Client: Which surface of the target, a NUDIX domain-containing protein from a Solirubrobacterales bacterium, does this 68-residue minibinder cover?

Target: MSDASRPSGWLPQAEFEAIFRRVPRLCVEVVIATPDRGVLLARRDIPPNIGAWHIPGGTVLFAEPVVEAVKRVARGELGLEVGVGELLGYIEYPSHYNNGLDSPVGLAFATEVAGDPRLPEGCAWFRRLPDGLYEEQREFLTRRLGFPS

Starting binder: DDEEYEALKEKLEELIESARILIREIAEVDKNDDDEEKRKKLIKSLKFVLRRIKRTIRKIEEYEKENQ

Consultant: Mainly the target's stretch from R43 to I50, plus E121 and G122, with the binder's two helices lying against them. All structures and binding changes here are computed, not measured. Each mutant is compared with the reference, the best design so far.

Client: Binder E6 has no steady contact, and R52 forms a salt bridge with target D45. Up, down or flat: binding after E6V and R52Y?

Consultant: Down, in the prediction, with no reliable placement on the target. Tyrosine cannot supply the positive charge that pairs with D45, a plausible cause, though both substitutions arrive together.

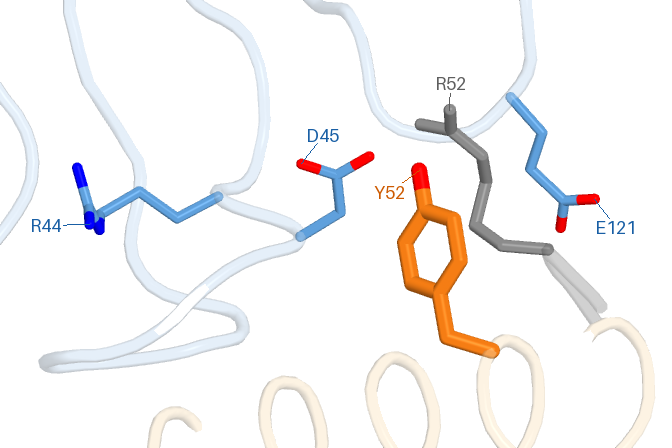
Binder R52Y near target R44, D45 and E121, with the old side chain gray, the new one orange and target residues blue. Each close-up shows one of several predicted models, with close polar atoms joined by dashes; the text follows the consensus of the predictions, so the two can differ.

Client: Binder S45 hydrogen-bonds to the backbone of target I50. Can you tell me whether S45P damages the interface?

Consultant: Yes, predicted binding suffers, and the binder's position becomes uncertain. Proline probably distorts the second helix where it meets the target.

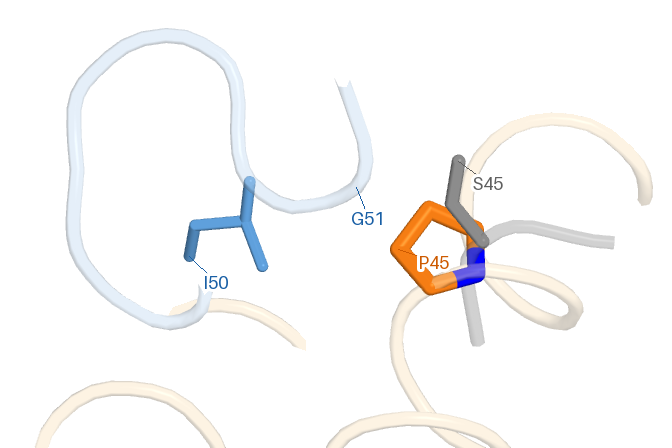
Binder S45P beside target I50 and G51.

Client: Binder R51 packs against target E121 and forms a salt bridge with it. Describe the change in predicted affinity from R51H.

Consultant: Predicted affinity holds steady. Histidine keeps the packing without the bridge, so that charge pair seems dispensable.

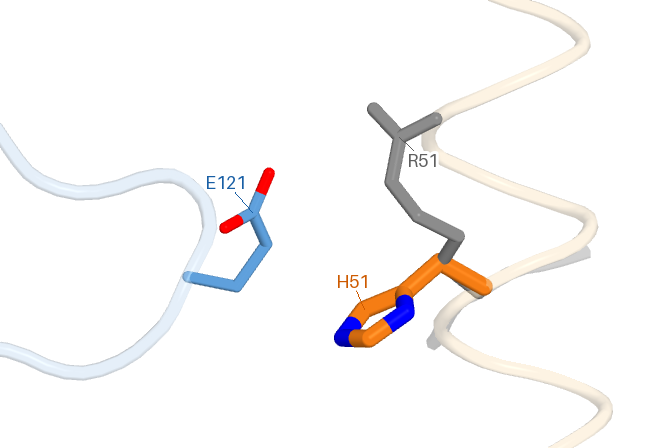
Binder R51H beside target E121.

Client: Binder A7 grazes target W10, and S45 still bonds to target I50. Up, down or flat after A7L and S45L?

Consultant: Predicted binding is up, and this becomes the reference. L7 packs against target W10 and L45 against target G51. Binder F48 also reaches target E121, while binder K44 no longer sits near the like-charged target R43. Both leucines plausibly bury more surface, but their shares are unresolved.

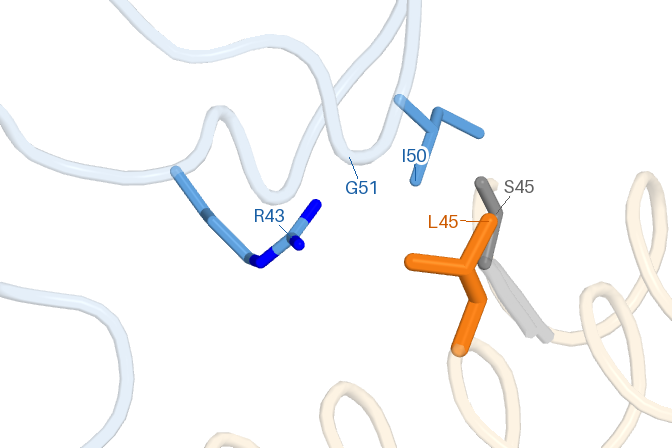
Binder S45L with target R43, I50 and G51.

Client: Binder E14 rests on target I46, and S18 hydrogen-bonds to the backbone of target D45. Do E14R and S18A damage the interface?

Consultant: No, predicted binding holds. R14 touches target Q13 and I46 and bonds to the P47 backbone, but approaches the positive R44. A18 packs against target P47 and I50. The new contacts may just offset the repulsion and lost serine bond.

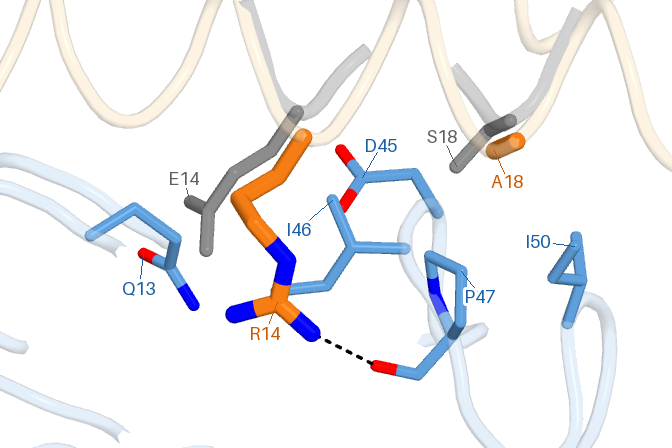
Binder S18A and E14R among target Q13, D45, I46, P47 and I50.

Client: Binder L7 lies against target W10, and S18 has its bond to target D45. What do L7A and S18A do to predicted affinity?

Consultant: It falls sharply, and no convincing complex forms. S18A is tolerated alongside E14R, which points toward the lost leucine, although that arginine may have been compensating.

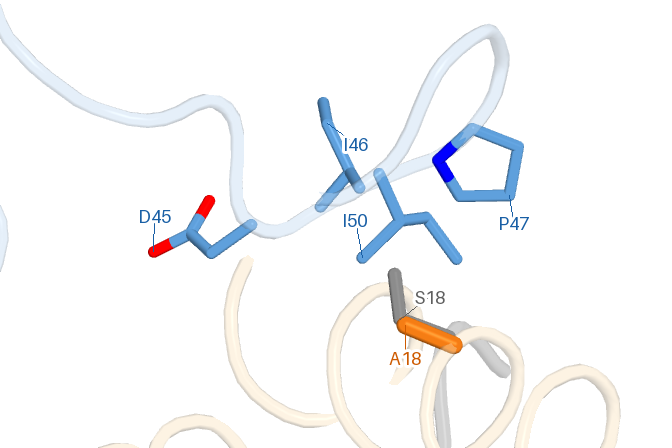
Binder S18A near target D45, I46, P47 and I50.

Client: In the reference, binder E6 and L7 both touch target W10. Up, down or flat after E6H and L7I?

Consultant: Flat, as modelled. Both keep that contact, and H6 adds target R6 and P7. Isoleucine apparently covers the tryptophan about as well as leucine.

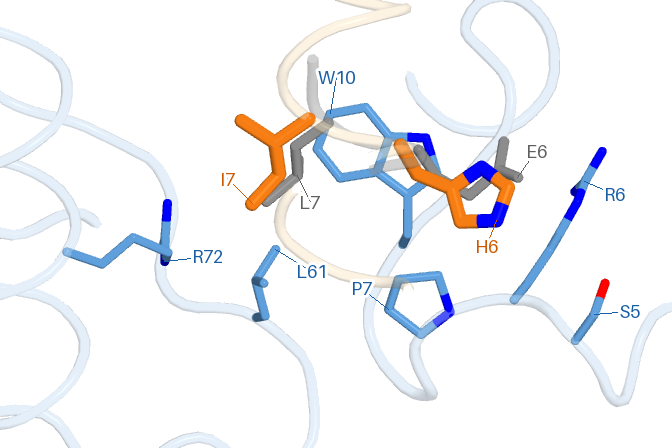
Binder E6H and L7I with target residues including R6, P7 and W10.

Client: Binder K11 and R52 form salt bridges with target D45, R52 also bonds to the target's E121 backbone, and R55 brushes target G76 and P120. Would K11N, R52K and R55W harm the interface?

Consultant: Yes, predicted binding suffers badly, leaving no dependable arrangement. Asparagine removes a charge beside D45, and lysine lacks arginine's broad hydrogen-bonding head. Either could matter, as could the bulky tryptophan.

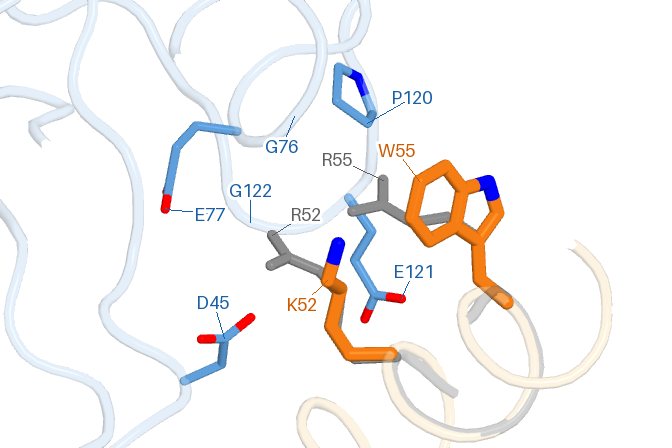
Binder R52K and R55W overlaid on the reference pose, near target residues including D45, P120 and E121.

Client: Binder E10 skims target W10 and Q13, L15 contacts target D45, and F48 lies across target R43, D45, E121 and G122. Describe predicted affinity after E10I, L15H and F48K.

Consultant: It drops steeply, and the binder finds no clear seat. I suspect F48K, which trades a broad ring for a positive charge beside target R43, but it is not isolated.

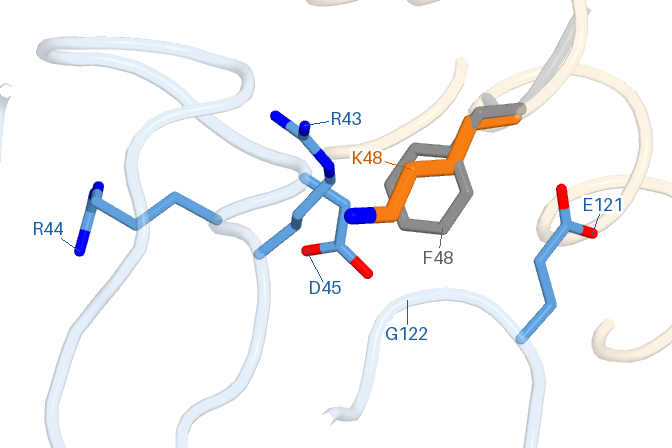
Binder F48K overlaid on the reference pose, with target R43, R44, D45, E121 and G122.

Client: Binder E6 touches target W10, while K11 and R51 pair with target D45 and E121 respectively. Up, down or flat after E6T, K11F and R51E?

Consultant: Far down in the prediction, with the placement unresolved. K11F removes a partner for D45, and R51E sets an acid beside E121. Both plausibly clash with this acidic surface's preferences.

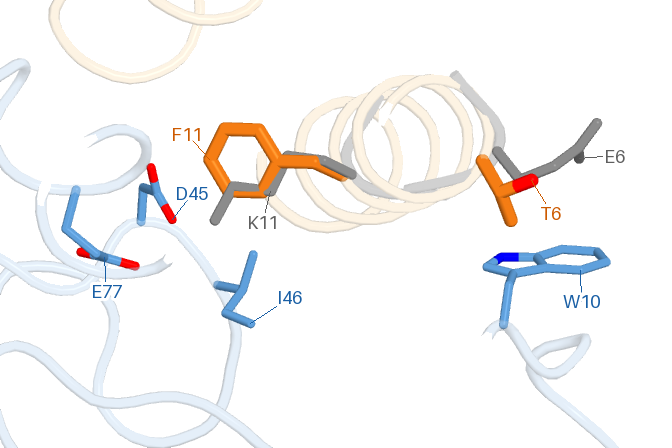
Binder K11F and E6T overlaid on the reference pose, with target W10, D45, I46 and E77.

Client: Binder D2, in the opening loop, has no lasting contact in the reference. Is D2N damaging?

Consultant: No, predicted binding holds. Asparagine makes no lasting contact either, so the charge here probably matters little.

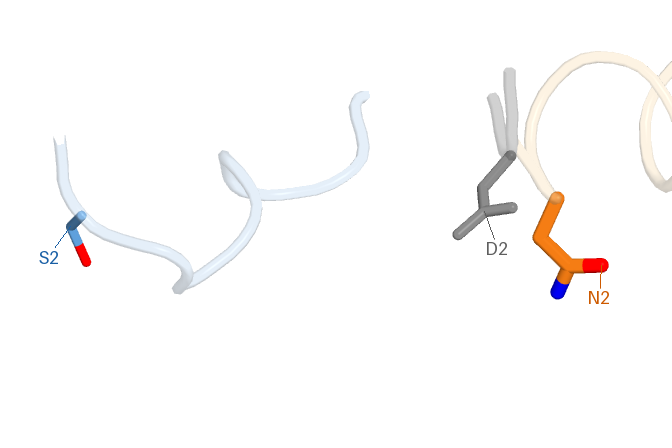
Binder D2N near target S2.

Client: Binder E6 sits against target W10. How does predicted affinity respond to E6P?

Consultant: It stays level. Proline touches target P7 and W10, and its backbone hydrogen-bonds to W10. A helix often accommodates proline near its start, which may explain the contrast with S45P.

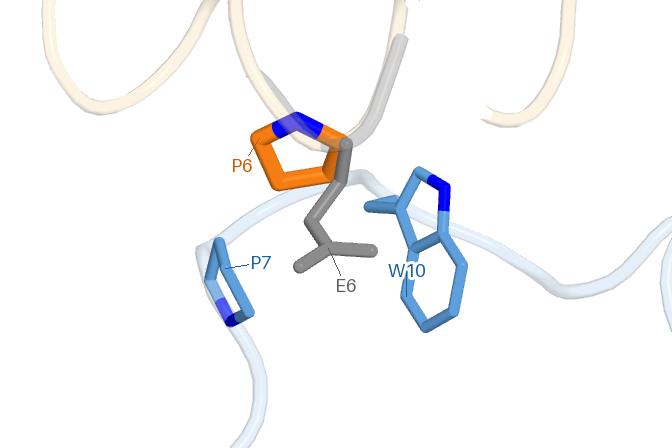
Binder E6P beside target P7 and W10.

Client: Binder K11 pairs with target D45, and L45 rests on target G51. Up, down or flat after K11R and L45F?

Consultant: Flat, by prediction. Both contacts persist, though binder K44 is again near target R43. Preserving the charge at one position and hydrophobic bulk at the other seems sufficient.

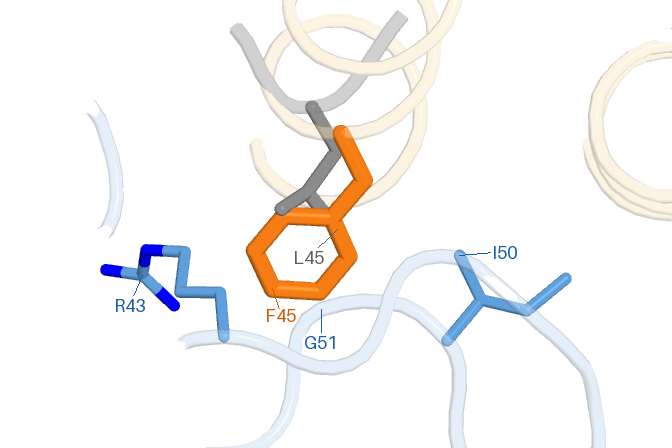
Binder L45F with target R43, I50 and G51.

Client: Binder E3 pairs with target R6 and bonds to the G9 backbone, S18 bonds to target D45, and F48 spans target R43, D45, E121 and G122. Do E3Y, S18M and F48H hurt the interface?

Consultant: Yes, predicted binding suffers heavily, with no trustworthy docking. The mutant gives up a charge pair, enlarges a small interface residue and makes the ring more polar. Any of these might be responsible.

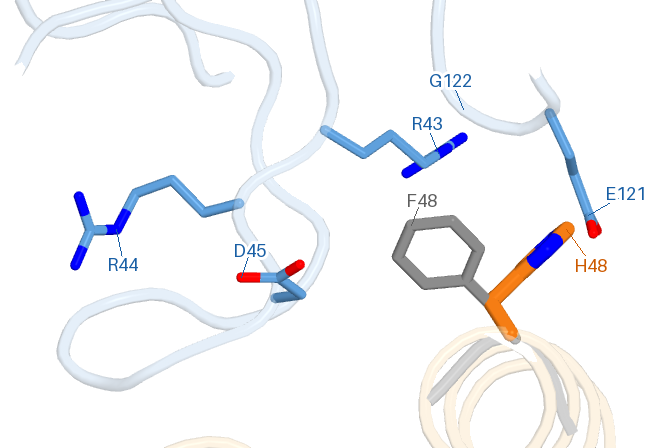
Binder F48H overlaid on the reference pose, with target R43, R44, D45, E121 and G122.

Client: Binder I21 packs against target P47 and I50. Describe the change in predicted affinity from I21F.

Consultant: Predicted affinity falls. F21 keeps I50 but loses P47, and binder L45 comes off target G51. The ring is probably too bulky here and nudges the neighboring helix away.

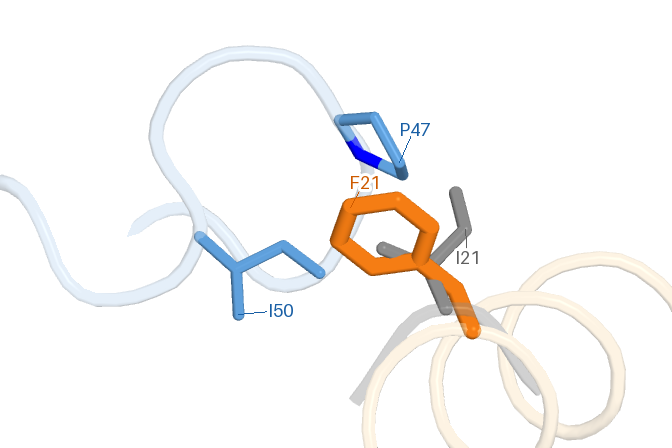
Binder I21F beside target P47 and I50.

Client: Binder E6 contacts target W10, E10 just reaches target W10 and Q13, and E14 lies on target I46. Up, down or flat after E6L, E10Q and E14R?

Consultant: Strongly up in the prediction, and all three enter the reference. L6 packs on target W10. Q10 hydrogen-bonds to target W10, Q13 and the L11 backbone. R14 touches target Q13 and I46 and bonds to the P47 backbone. Binder E3 also gains a bond to target S8, and binder E4 a salt bridge with target R75. Glutamine can donate hydrogen bonds where glutamate only accepts, an appealing explanation, but no mutant tests it alone.

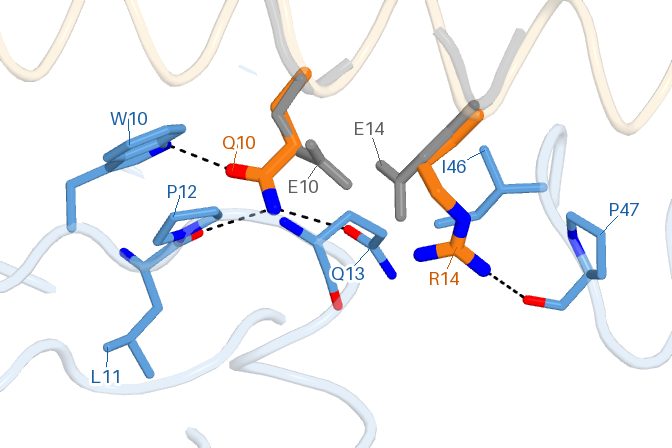
Binder E10Q and E14R with target W10, L11, P12, Q13, I46 and P47.

Client: Binder L7 covers target W10, R51 packs and pairs with target E121, and K59 grazes target G76. Can you tell me whether L7W, R51K and K59D do damage?

Consultant: Yes, predicted binding suffers greatly. W7 still touches target W10, K51 keeps only its packing, and D59 has no steady contact. Binder E3 loses target R6 and S8, and binder Q10 loses its bond to W10. Since R51H sheds the same bridge harmlessly, crowding by tryptophan is a likelier cause, though K59D may contribute.

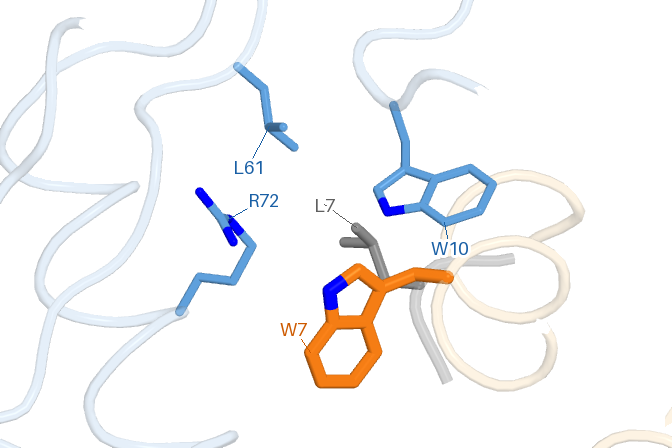
Binder L7W among target W10, L61 and R72.

Client: Binder L15 touches target D45 and I46, and F48 still covers target R43, D45, E121 and G122. What happens to predicted affinity with L15W and F48L?

Consultant: It plunges, and the binding arrangement is left in doubt. Tryptophan may crowd D45, while leucine may cover too little of the surface under the phenylalanine.

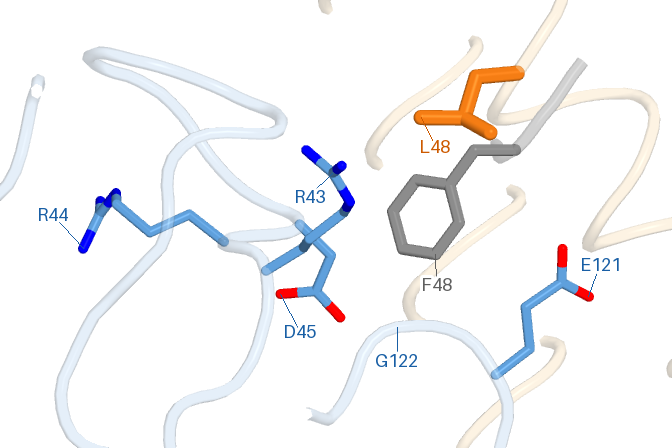
Binder F48L with target R43, R44, D45, E121 and G122.

Client: Binder L15 packs against target D45 and I46. Up, down or flat after L15Q?

Consultant: Up, as predicted, and it is kept. Q15 still packs against D45 and now hydrogen-bonds to it, while binder K59 gains a bond to the target's G76 backbone. An amide of about leucine's size probably suits a carboxylate better than hydrocarbon does.

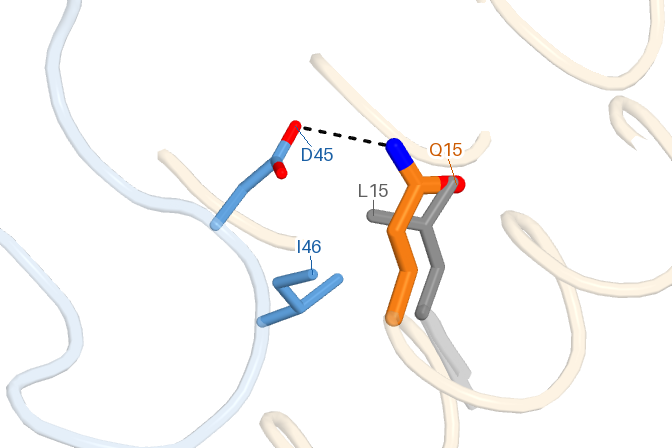
Binder L15Q beside target D45 and I46.

Client: Which design comes out best overall?

Consultant: That one, carrying E6L, A7L, E10Q, E14R, L15Q and S45L. It is predicted to bind far better than the start, with a confidently modelled interface.

Final binder: DDEEYLLLKQKLERQIESARILIREIAEVDKNDDDEEKRKKLIKLLKFVLRRIKRTIRKIEEYEKENQ

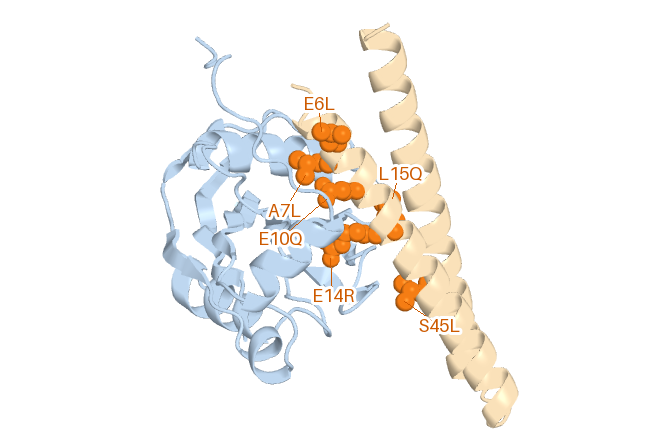
The final complex, target pale blue and binder pale orange, with side chains that differ from the start as orange spheres.

Client: So what does this target want from a binder?

Consultant: The predictions favor surrounding target D45 with positive charges at binder 11 and 52, glutamine at 15 and a small residue at 18. Around target W10 and Q13, they favor leucine or isoleucine at binder 7, with L6, Q10 and R14 as a group. Target P47, I50 and G51 suit isoleucine at binder 21 and leucine or phenylalanine at 45. Binder F48 looks worth keeping, since every mutant replacing it fares much worse, though always with other substitutions. Binder positions 2 and 6 are permissive, and 51 tolerates histidine.

The predictions argue against proline at binder 45 and phenylalanine at 21. Less certainly, they disfavor tryptophan at 7 or 15, an acid facing target E121, and removing the positive charges around target D45.